# Side-chain changes in a minibinder against a Halotalea alkalilenta cupin

The target is the cupin type-2 domain-containing protein of Halotalea alkalilenta.

Target sequence: MKAPLPLAPQRFEFFTPAGGVPNNPRLPLLLYSQIVPAGIVDRASYFERLFRANGWPPQWRWGMFDFDHYHPNTHEALGVFSGSAEVRLGGEQGRTIELRAGDALLIPAGVGHRALAAADHFSMVGAYPTGYSPETLRDTEVDRLAAARRSIAALPMPCSDPVLGPGELRRFWPSS

Starting binder sequence: MLRKSFAEAVAEYAREGFRVSAEDIRRAYEEYQALRRRGVSFNDAAQRVSKYFKSHPDLYAFLRIFGLLD

In silico complex, binder last:
Amino acid sequence: MKAPLPLAPQRFEFFTPAGGVPNNPRLPLLLYSQIVPAGIVDRASYFERLFRANGWPPQWRWGMFDFDHYHPNTHEALGVFSGSAEVRLGGEQGRTIELRAGDALLIPAGVGHRALAAADHFSMVGAYPTGYSPETLRDTEVDRLAAARRSIAALPMPCSDPVLGPGELRRFWPSS
Amino acid sequence: MLRKSFAEAVAEYAREGFRVSAEDIRRAYEEYQALRRRGVSFNDAAQRVSKYFKSHPDLYAFLRIFGLLD
Repeated sequence: MKAPLPLAPQRFEFFTPAGGVPNNPRLPLLLYSQIVPAGIVDRASYFERLFRANGWPPQWRWGMFDFDHYHPNTHEALGVFSGSAEVRLGGEQGRTIELRAGDALLIPAGVGHRALAAADHFSMVGAYPTGYSPETLRDTEVDRLAAARRSIAALPMPCSDPVLGPGELRRFWPSS
Repeated sequence: MLRKSFAEAVAEYAREGFRVSAEDIRRAYEEYQALRRRGVSFNDAAQRVSKYFKSHPDLYAFLRIFGLLD
């Protein structure tokens, strides 16, 4: 079951608010490209086992909403098990990337994200640190931004990287 | 498939802590089923009914409890 871990995830910095999403002033978003080992047929179960083993119990299997949204109360791990999508990260003037089956994404609390287009039954496993379940806010809920920023700033460092495991997240996410 | 009644499914949804009204669940269910009968994919149908739910866990619980997962 064990495959070579990726050397390092790609980092995206969305440190300033944009278009009604607060983003995250300290924590980069992490993209782990093509981390499912060759020969795994059931990628969804692979991601669920991986995330659960690393303290991010999975909660759902679906795609990504097609509106800009963020989670003020938790970080989010995503594992793409089918298809592909063009997604926008970081809100209105953020980055567009392609997600494909085998990719994983760690989204810091507050970072905006949305699907722009999806193909071939795009589907993901969604997971959160133990004890967390996401609130979802849209870019249009600007009256919630001040409270959202306080919630984002108060979140503890997760114990483990959802992909790389215990102790590894501190390589990329600074301590408060 | 012999499962629970719609009312029992709504009760189960509420017991799991999700707070979508029974009327919105009924509307979501009817809209989803109509879309699927017309050949709309699982993901696209779920996207269209997502307006009734607050987050991914809420939507996924609906799909699971009402027997709608693909």

All structures and effects on binding described here are computed predictions, not measurements.

## Q47N

The Q47N mutant is predicted to bind far more weakly than the starting design. Binder Gln47, in helix 3, rests against target Trp62, Phe65 and Asp66 and hydrogen-bonds to the backbone of Met64 and Asp66. With asparagine, the binder cannot be placed reliably. The amide survives but is one methylene shorter, probably too short to reach that backbone.

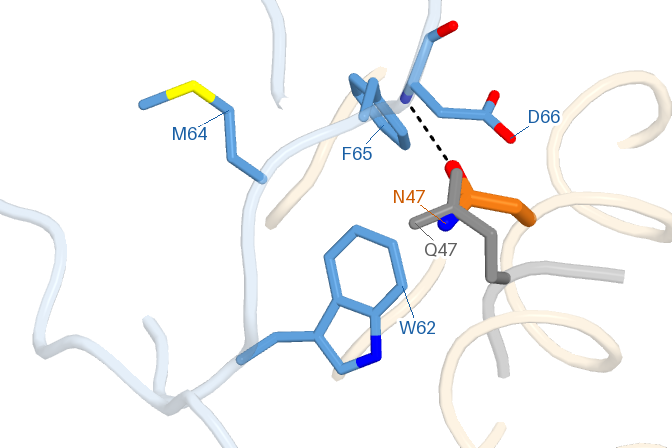
Q47N beside target Trp62, Met64, Phe65 and Asp66, with the old side chain in gray, the new one in orange and target residues in blue. Each close-up shows one of several predicted models, with close polar atoms joined by dashes; the discussion ignores those that don't recur across predictions.

## A46G/S55T/L59Q

Together, A46G/S55T/L59Q are predicted to be beneficial. Binder Ala46 in helix 3 and Leu59 in helix 4 both lie against target Trp62, which their replacements only graze. In the intervening loop, Thr55 keeps serine's light contact with target Phe65, Pro134 and Thr136, while binder Asn43 newly meets target Ala118. These contacts do not readily explain the gain, and no single change can be credited. This mutant becomes the current lead.

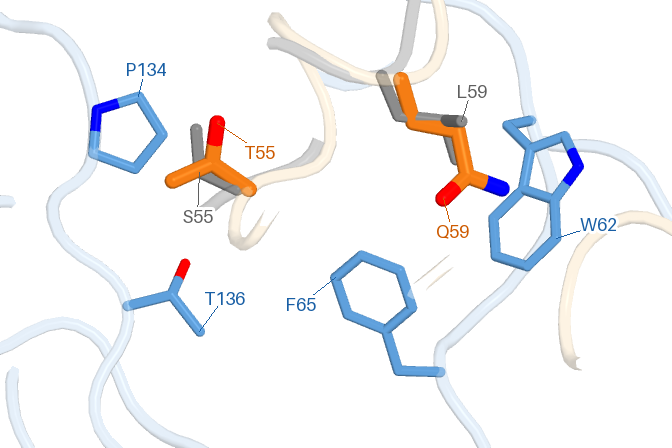
S55T and L59Q with target Trp62, Phe65, Pro134 and Thr136.

## F42W/N43M/K54R

The combination F42W/N43M/K54R is predicted to bind much worse than the current lead, and its position on the target is uncertain. In the lead's helix 3, Phe42 contacts target Trp62 and Asn43 hydrogen-bonds to the backbone of target Phe122, while the binder's loop residue Lys54 is peripheral. Methionine cannot reproduce that hydrogen bond and tryptophan may be too bulky, but the effects cannot be separated.

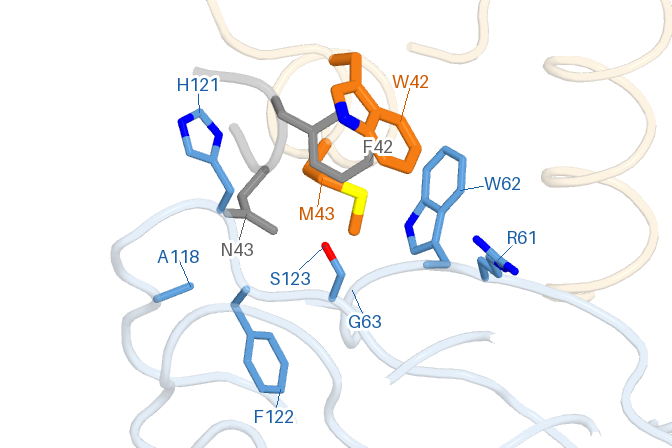
F42W and N43M near target Trp62, Ala118, His121 and Phe122.

## F42E/P57Q

Weaker binding is predicted for F42E/P57Q. Binder Glu42 gives up phenylalanine's contact with target Trp62 and merely brushes His121, and binder Asn43 loses touch with target Ala118. In helix 4, Gln57 retains proline's contacts with target Trp60 and Pro134 and adds a hydrogen bond to target Gln59. That bond may not compensate for the lost aromatic packing, although removing the rigid proline could also contribute.

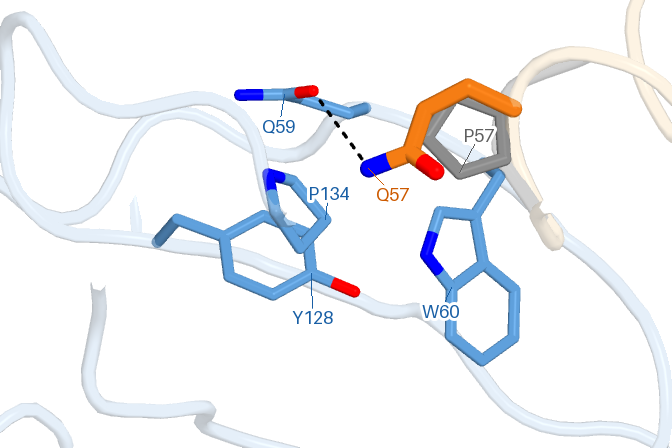
P57Q with target Gln59, Trp60, Tyr128 and Pro134.

## S50T/Y60L

S50T/Y60L is predicted to be strongly deleterious, leaving no dependable binding geometry. In the current lead, Ser50 of helix 3 sits against target Phe65, and Tyr60 of helix 4 against target Trp60 and Arg61. Threonine adds a branch that may crowd the first site, while leucine removes a flat ring suited to the second. Either could be responsible.

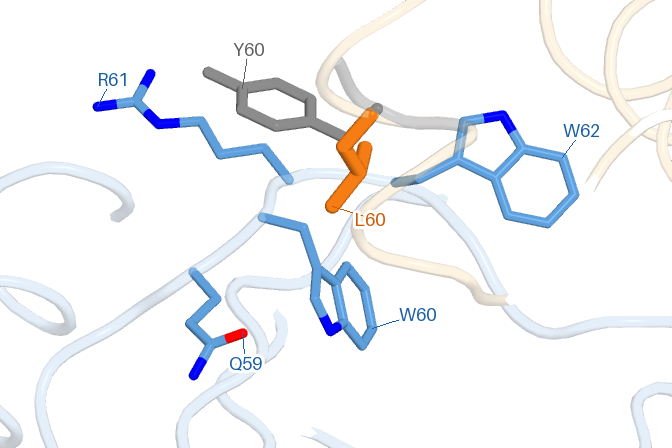
Y60L, overlaid on the current lead's pose, with target Gln59, Trp60, Arg61 and Trp62.

## L63K

With L63K, the binder is predicted to bind far more weakly. Its Leu63, in helix 4, makes only glancing contact with target Trp62, yet the lysine mutant has no well-defined placement. So small a contact hardly explains the loss. A charge may be poorly tolerated beside this hydrophobic patch, or leucine may support the binder's own fold.

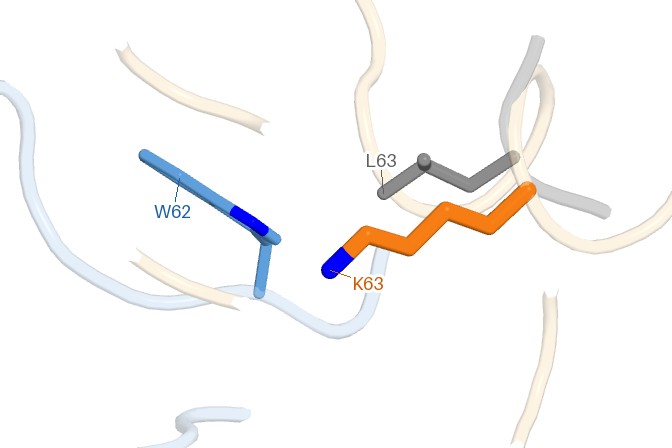
L63K, overlaid on the current lead's pose, beside target Trp62.

## Y60F

Y60F is predicted to bind much worse than the current lead. Phenylalanine preserves the ring that binder Tyr60 lays against target Trp60 and Arg61, but the complex can no longer be modelled with confidence. The hydroxyl therefore appears to matter. Since it makes no evident hydrogen bond to the target, the contacts leave its role unexplained.

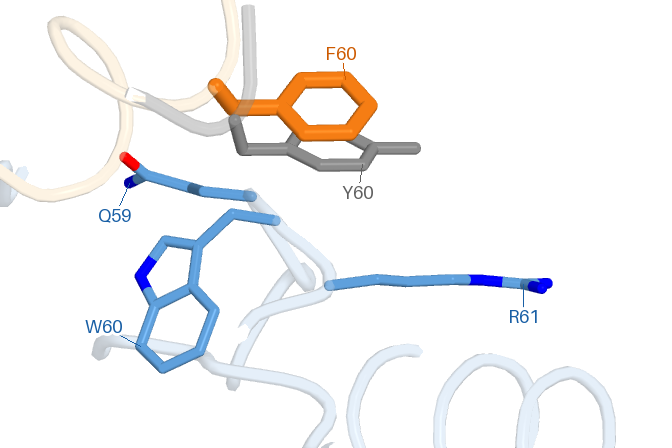
Y60F with target Gln59, Trp60 and Arg61.

## S50M/Y60Q

A large loss of binding is predicted for S50M/Y60Q, whose docking is unresolved. Methionine puts a long side chain where the binder's small Ser50 meets target Phe65. Glutamine offers polarity at binder position 60, but no ring for target Trp60 and Arg61. Losing tyrosine could suffice, given Y60F, so the mutant says little about position 50.

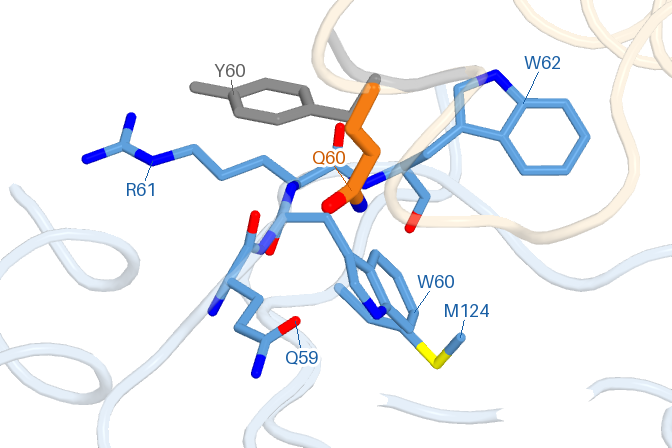
Y60Q, overlaid on the current lead's pose, near target Gln59, Trp60, Arg61 and Trp62.

## N43I/K54R/D70E

The N43I/K54R/D70E mutant is predicted to bind far worse, with no trustworthy orientation. The changes at binder loop positions 54 and 70 preserve charge and affect only marginal contacts, with target Phe65 and Thr136 and with His121 respectively. Isoleucine, by contrast, removes the amide through which binder Asn43 can bond to the target's Phe122 backbone. This is a plausible cause, though it is not isolated.

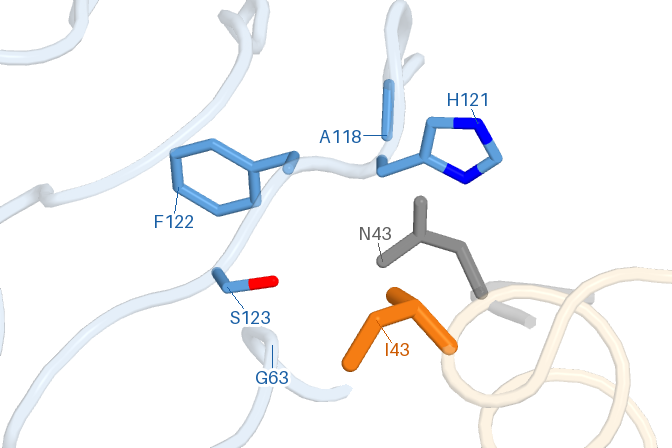
N43I near target Ala118, His121, Phe122 and Ser123.

## Q47E

Q47E is predicted to be strongly deleterious, and the binder finds no settled position. Glutamate matches the size of binder Gln47 but cannot donate a hydrogen bond to a backbone carbonyl, and it brings a negative charge toward target Asp66. Reach alone therefore seems insufficient for engaging the target's Met64–Asp66 loop.

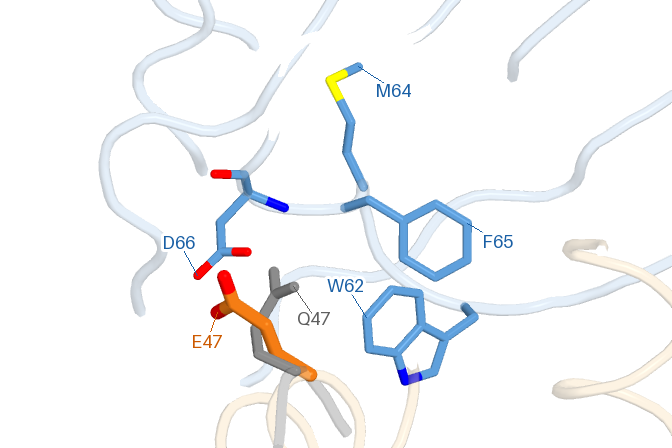
Q47E, overlaid on the current lead's pose, with target Trp62, Met64, Phe65 and Asp66.

## P57L/Y60A

Much weaker binding is predicted for P57L/Y60A, with no reliable model of the complex. In the current lead, Pro57 fits against target Trp60 and Pro134, and Tyr60 covers target Trp60 and Arg61. Alanine removes most of the latter surface, while leucine alters the shape of the former. Both changes thus disturb the packing around one tryptophan, and their shares are unknown.

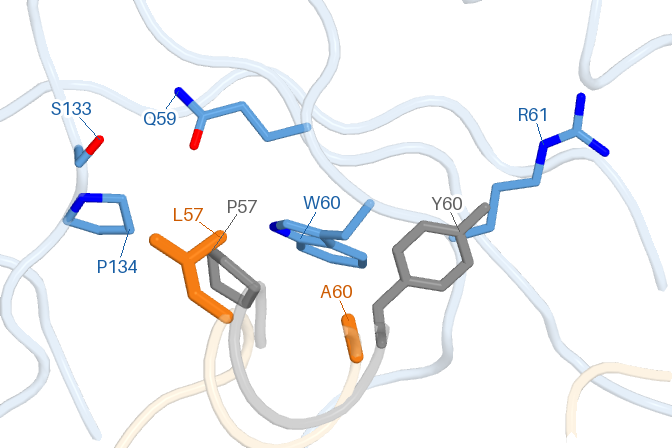
P57L and Y60A near target Trp60, Arg61 and Pro134.

## Q47G

The Q47G mutant is predicted to bind far more weakly and cannot be docked convincingly. Glycine removes everything that binder Gln47 presents to target Trp62 and the Met64–Asp66 loop, and may also loosen helix 3. Taken with the asparagine and glutamate mutants, this suggests that the site needs both glutamine's length and its neutral amide.

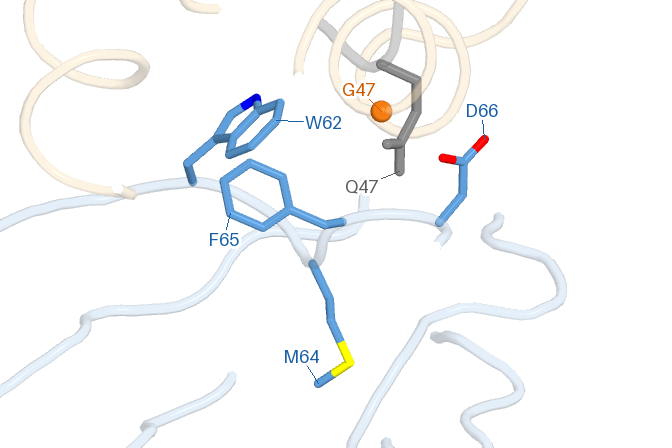
Q47G with target Trp62, Met64, Phe65 and Asp66.

## N43F/L63F

N43F/L63F is predicted to bind much worse, and its binding mode is undetermined. Phenylalanine at binder position 43 cannot hydrogen-bond through its side chain to the target's Phe122 backbone, and at position 63 it adds bulk near target Trp62. Like methionine and isoleucine, it is a nonpolar replacement for Asn43, although each of these comes with other changes.

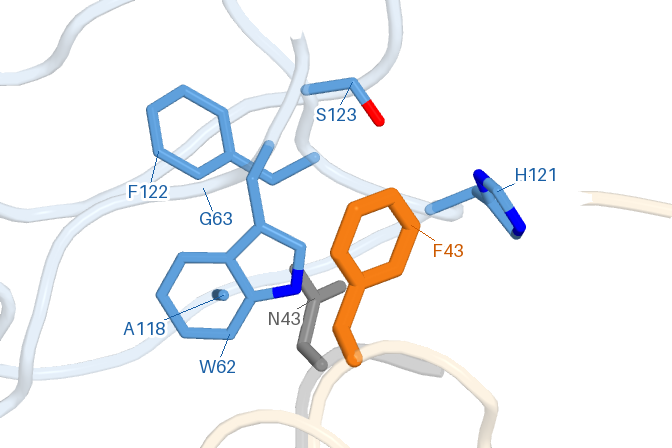
N43F, overlaid on the current lead's pose, near target Trp62, Ala118, His121 and Phe122.

## K54P

On its own, K54P is predicted to be strongly deleterious. Binder Lys54 just reaches target Phe65 and Thr136, and proline keeps only the faint contact with Thr136. This difference seems too small to account for the result. Proline restricts the backbone and lacks an amide hydrogen, so it may distort the connection between helices 3 and 4.

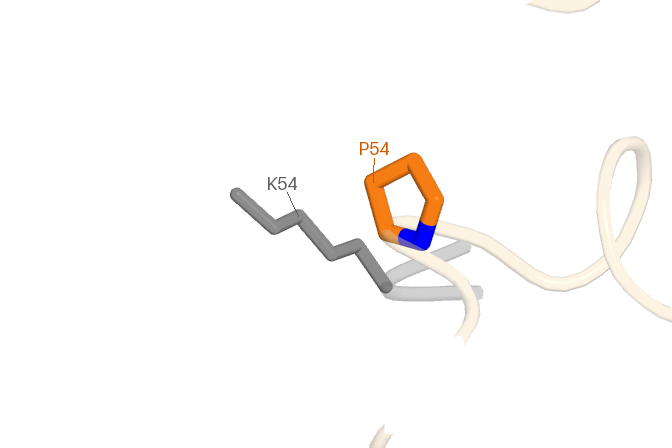
K54P, with no target residue close enough to be drawn.

## F42Y/H56E

The F42Y/H56E mutant is predicted to bind more tightly than the current lead. Binder Tyr42 retains the contact with target Trp62 and extends to His121, which binder Asp70 now also contacts and hydrogen-bonds to.

In helix 4, the original His56 lies against target Trp60, Trp62, Met64 and Phe65 and bonds to the Gly63 backbone. Of these partners, Glu56 keeps Trp60 and Phe65, and it forms new hydrogen bonds to target His69, His71 and Thr136. A carboxylate suits such donors, which may offset the like charge of nearby target Glu76. Neither change is tested alone, and both are carried forward in the new lead.

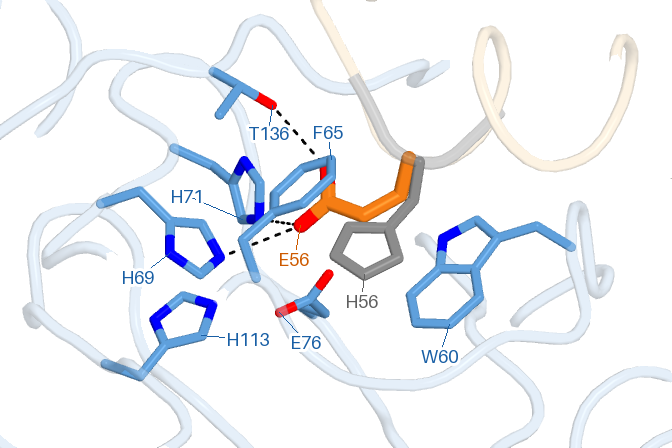
H56E among target Trp60, Phe65, His69, His71, Glu76, His113 and Thr136.

## E56I/Y60L/L69I

Compared with the current lead, E56I/Y60L/L69I is predicted to bind far worse, and its placement is unreliable. Isoleucine at binder position 56 cannot hydrogen-bond to target His69, His71 or Thr136, and leucine at 60 removes the ring facing target Trp60 and Arg61. The binder's loop residue Leu69 only skims target Arg61, making the other changes the likelier causes.

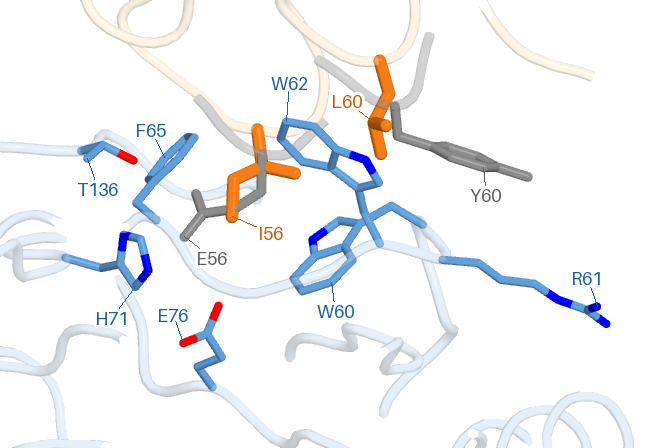
E56I and Y60L near target Trp60, Arg61, Phe65, His71, Glu76 and Thr136.

## Q59L

Q59L, which restores the starting residue, is predicted to bind better. In the current lead, Gln59 has come to rest against target Trp62, and leucine keeps that contact, probably offering a better nonpolar match to the indole ring. The earlier gain with A46G/S55T/L59Q may therefore have come despite the glutamine, although the surrounding residues have since changed. Leu59 is retained in the lead.

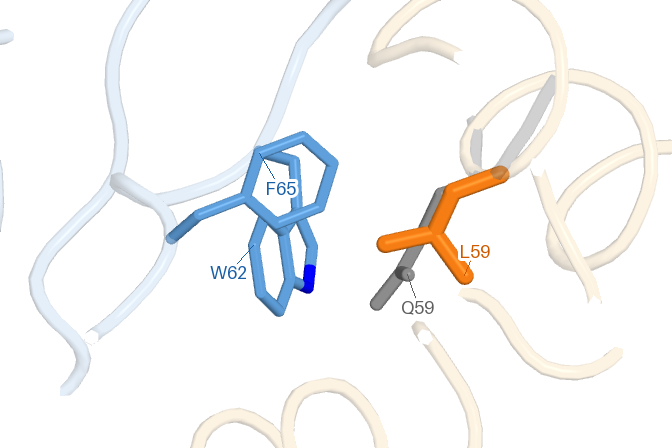
Q59L with target Trp62 and Phe65.

## D70E

The D70E change is predicted to be roughly neutral. The binder's terminal Asp70 lies against target His121 and hydrogen-bonds to it, whereas the longer glutamate makes no persistent target contact. Meanwhile, binder Tyr60 gains a contact with target Gln59. The terminal hydrogen bond thus appears dispensable, and the current lead stays unchanged.

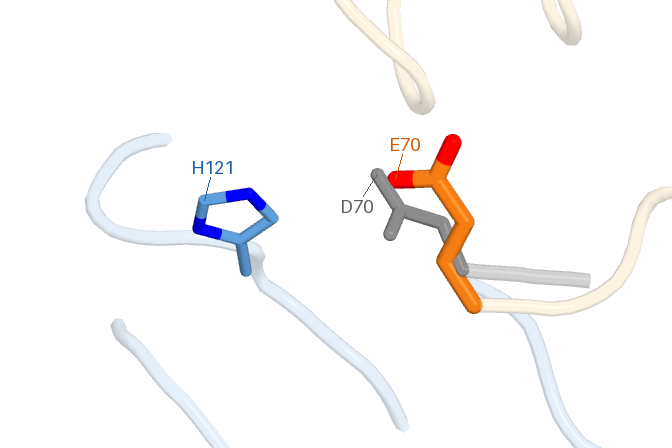
D70E beside target His121.

## The final design

The best design overall carries F42Y/A46G/S55T/H56E. It is predicted to bind far more tightly than the starting design, through a confidently modelled interface.

Final binder sequence: MLRKSFAEAVAEYAREGFRVSAEDIRRAYEEYQALRRRGVSYNDAGQRVSKYFKTEPDLYAFLRIFGLLD

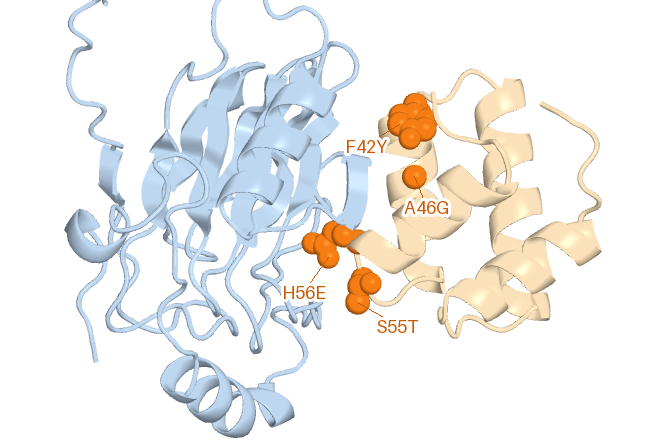
The final complex, with the target in pale blue, the binder in pale orange and side chains that differ from the start as orange spheres.

## What the predictions favor against this target

The predictions favor a binder that covers the target's aromatic Trp60, Trp62 and Phe65 while anchoring itself with precisely placed polar groups. Single changes give the firmest evidence. Binder position 47 needs glutamine for the target's Met64–Asp66 backbone, and position 60 needs tyrosine, including its hydroxyl, against target Trp60 and Arg61. Beside target Trp62, leucine is preferred to glutamine at binder position 59 and to lysine at 63.

Combined changes support the remaining preferences less directly. They favor binder Tyr42 between target Trp62 and His121, Asn43 at the target's Phe122 backbone, and Glu56 facing target His69, His71 and Thr136. Binder Ser50 against target Phe65 and Pro57 against target Trp60 and Pro134 are best retained, though neither is tested alone. Gly46 and Thr55 accompany a predicted gain without separate evidence, and position 70 accepts either acidic residue.

The changes to avoid are a shorter or acidic side chain at binder position 47, any of the tested replacements for Tyr60, lysine at 63 and proline at 54. More tentatively, the predictions also disfavor nonpolar residues at 43 and 56, and glutamate or tryptophan at 42.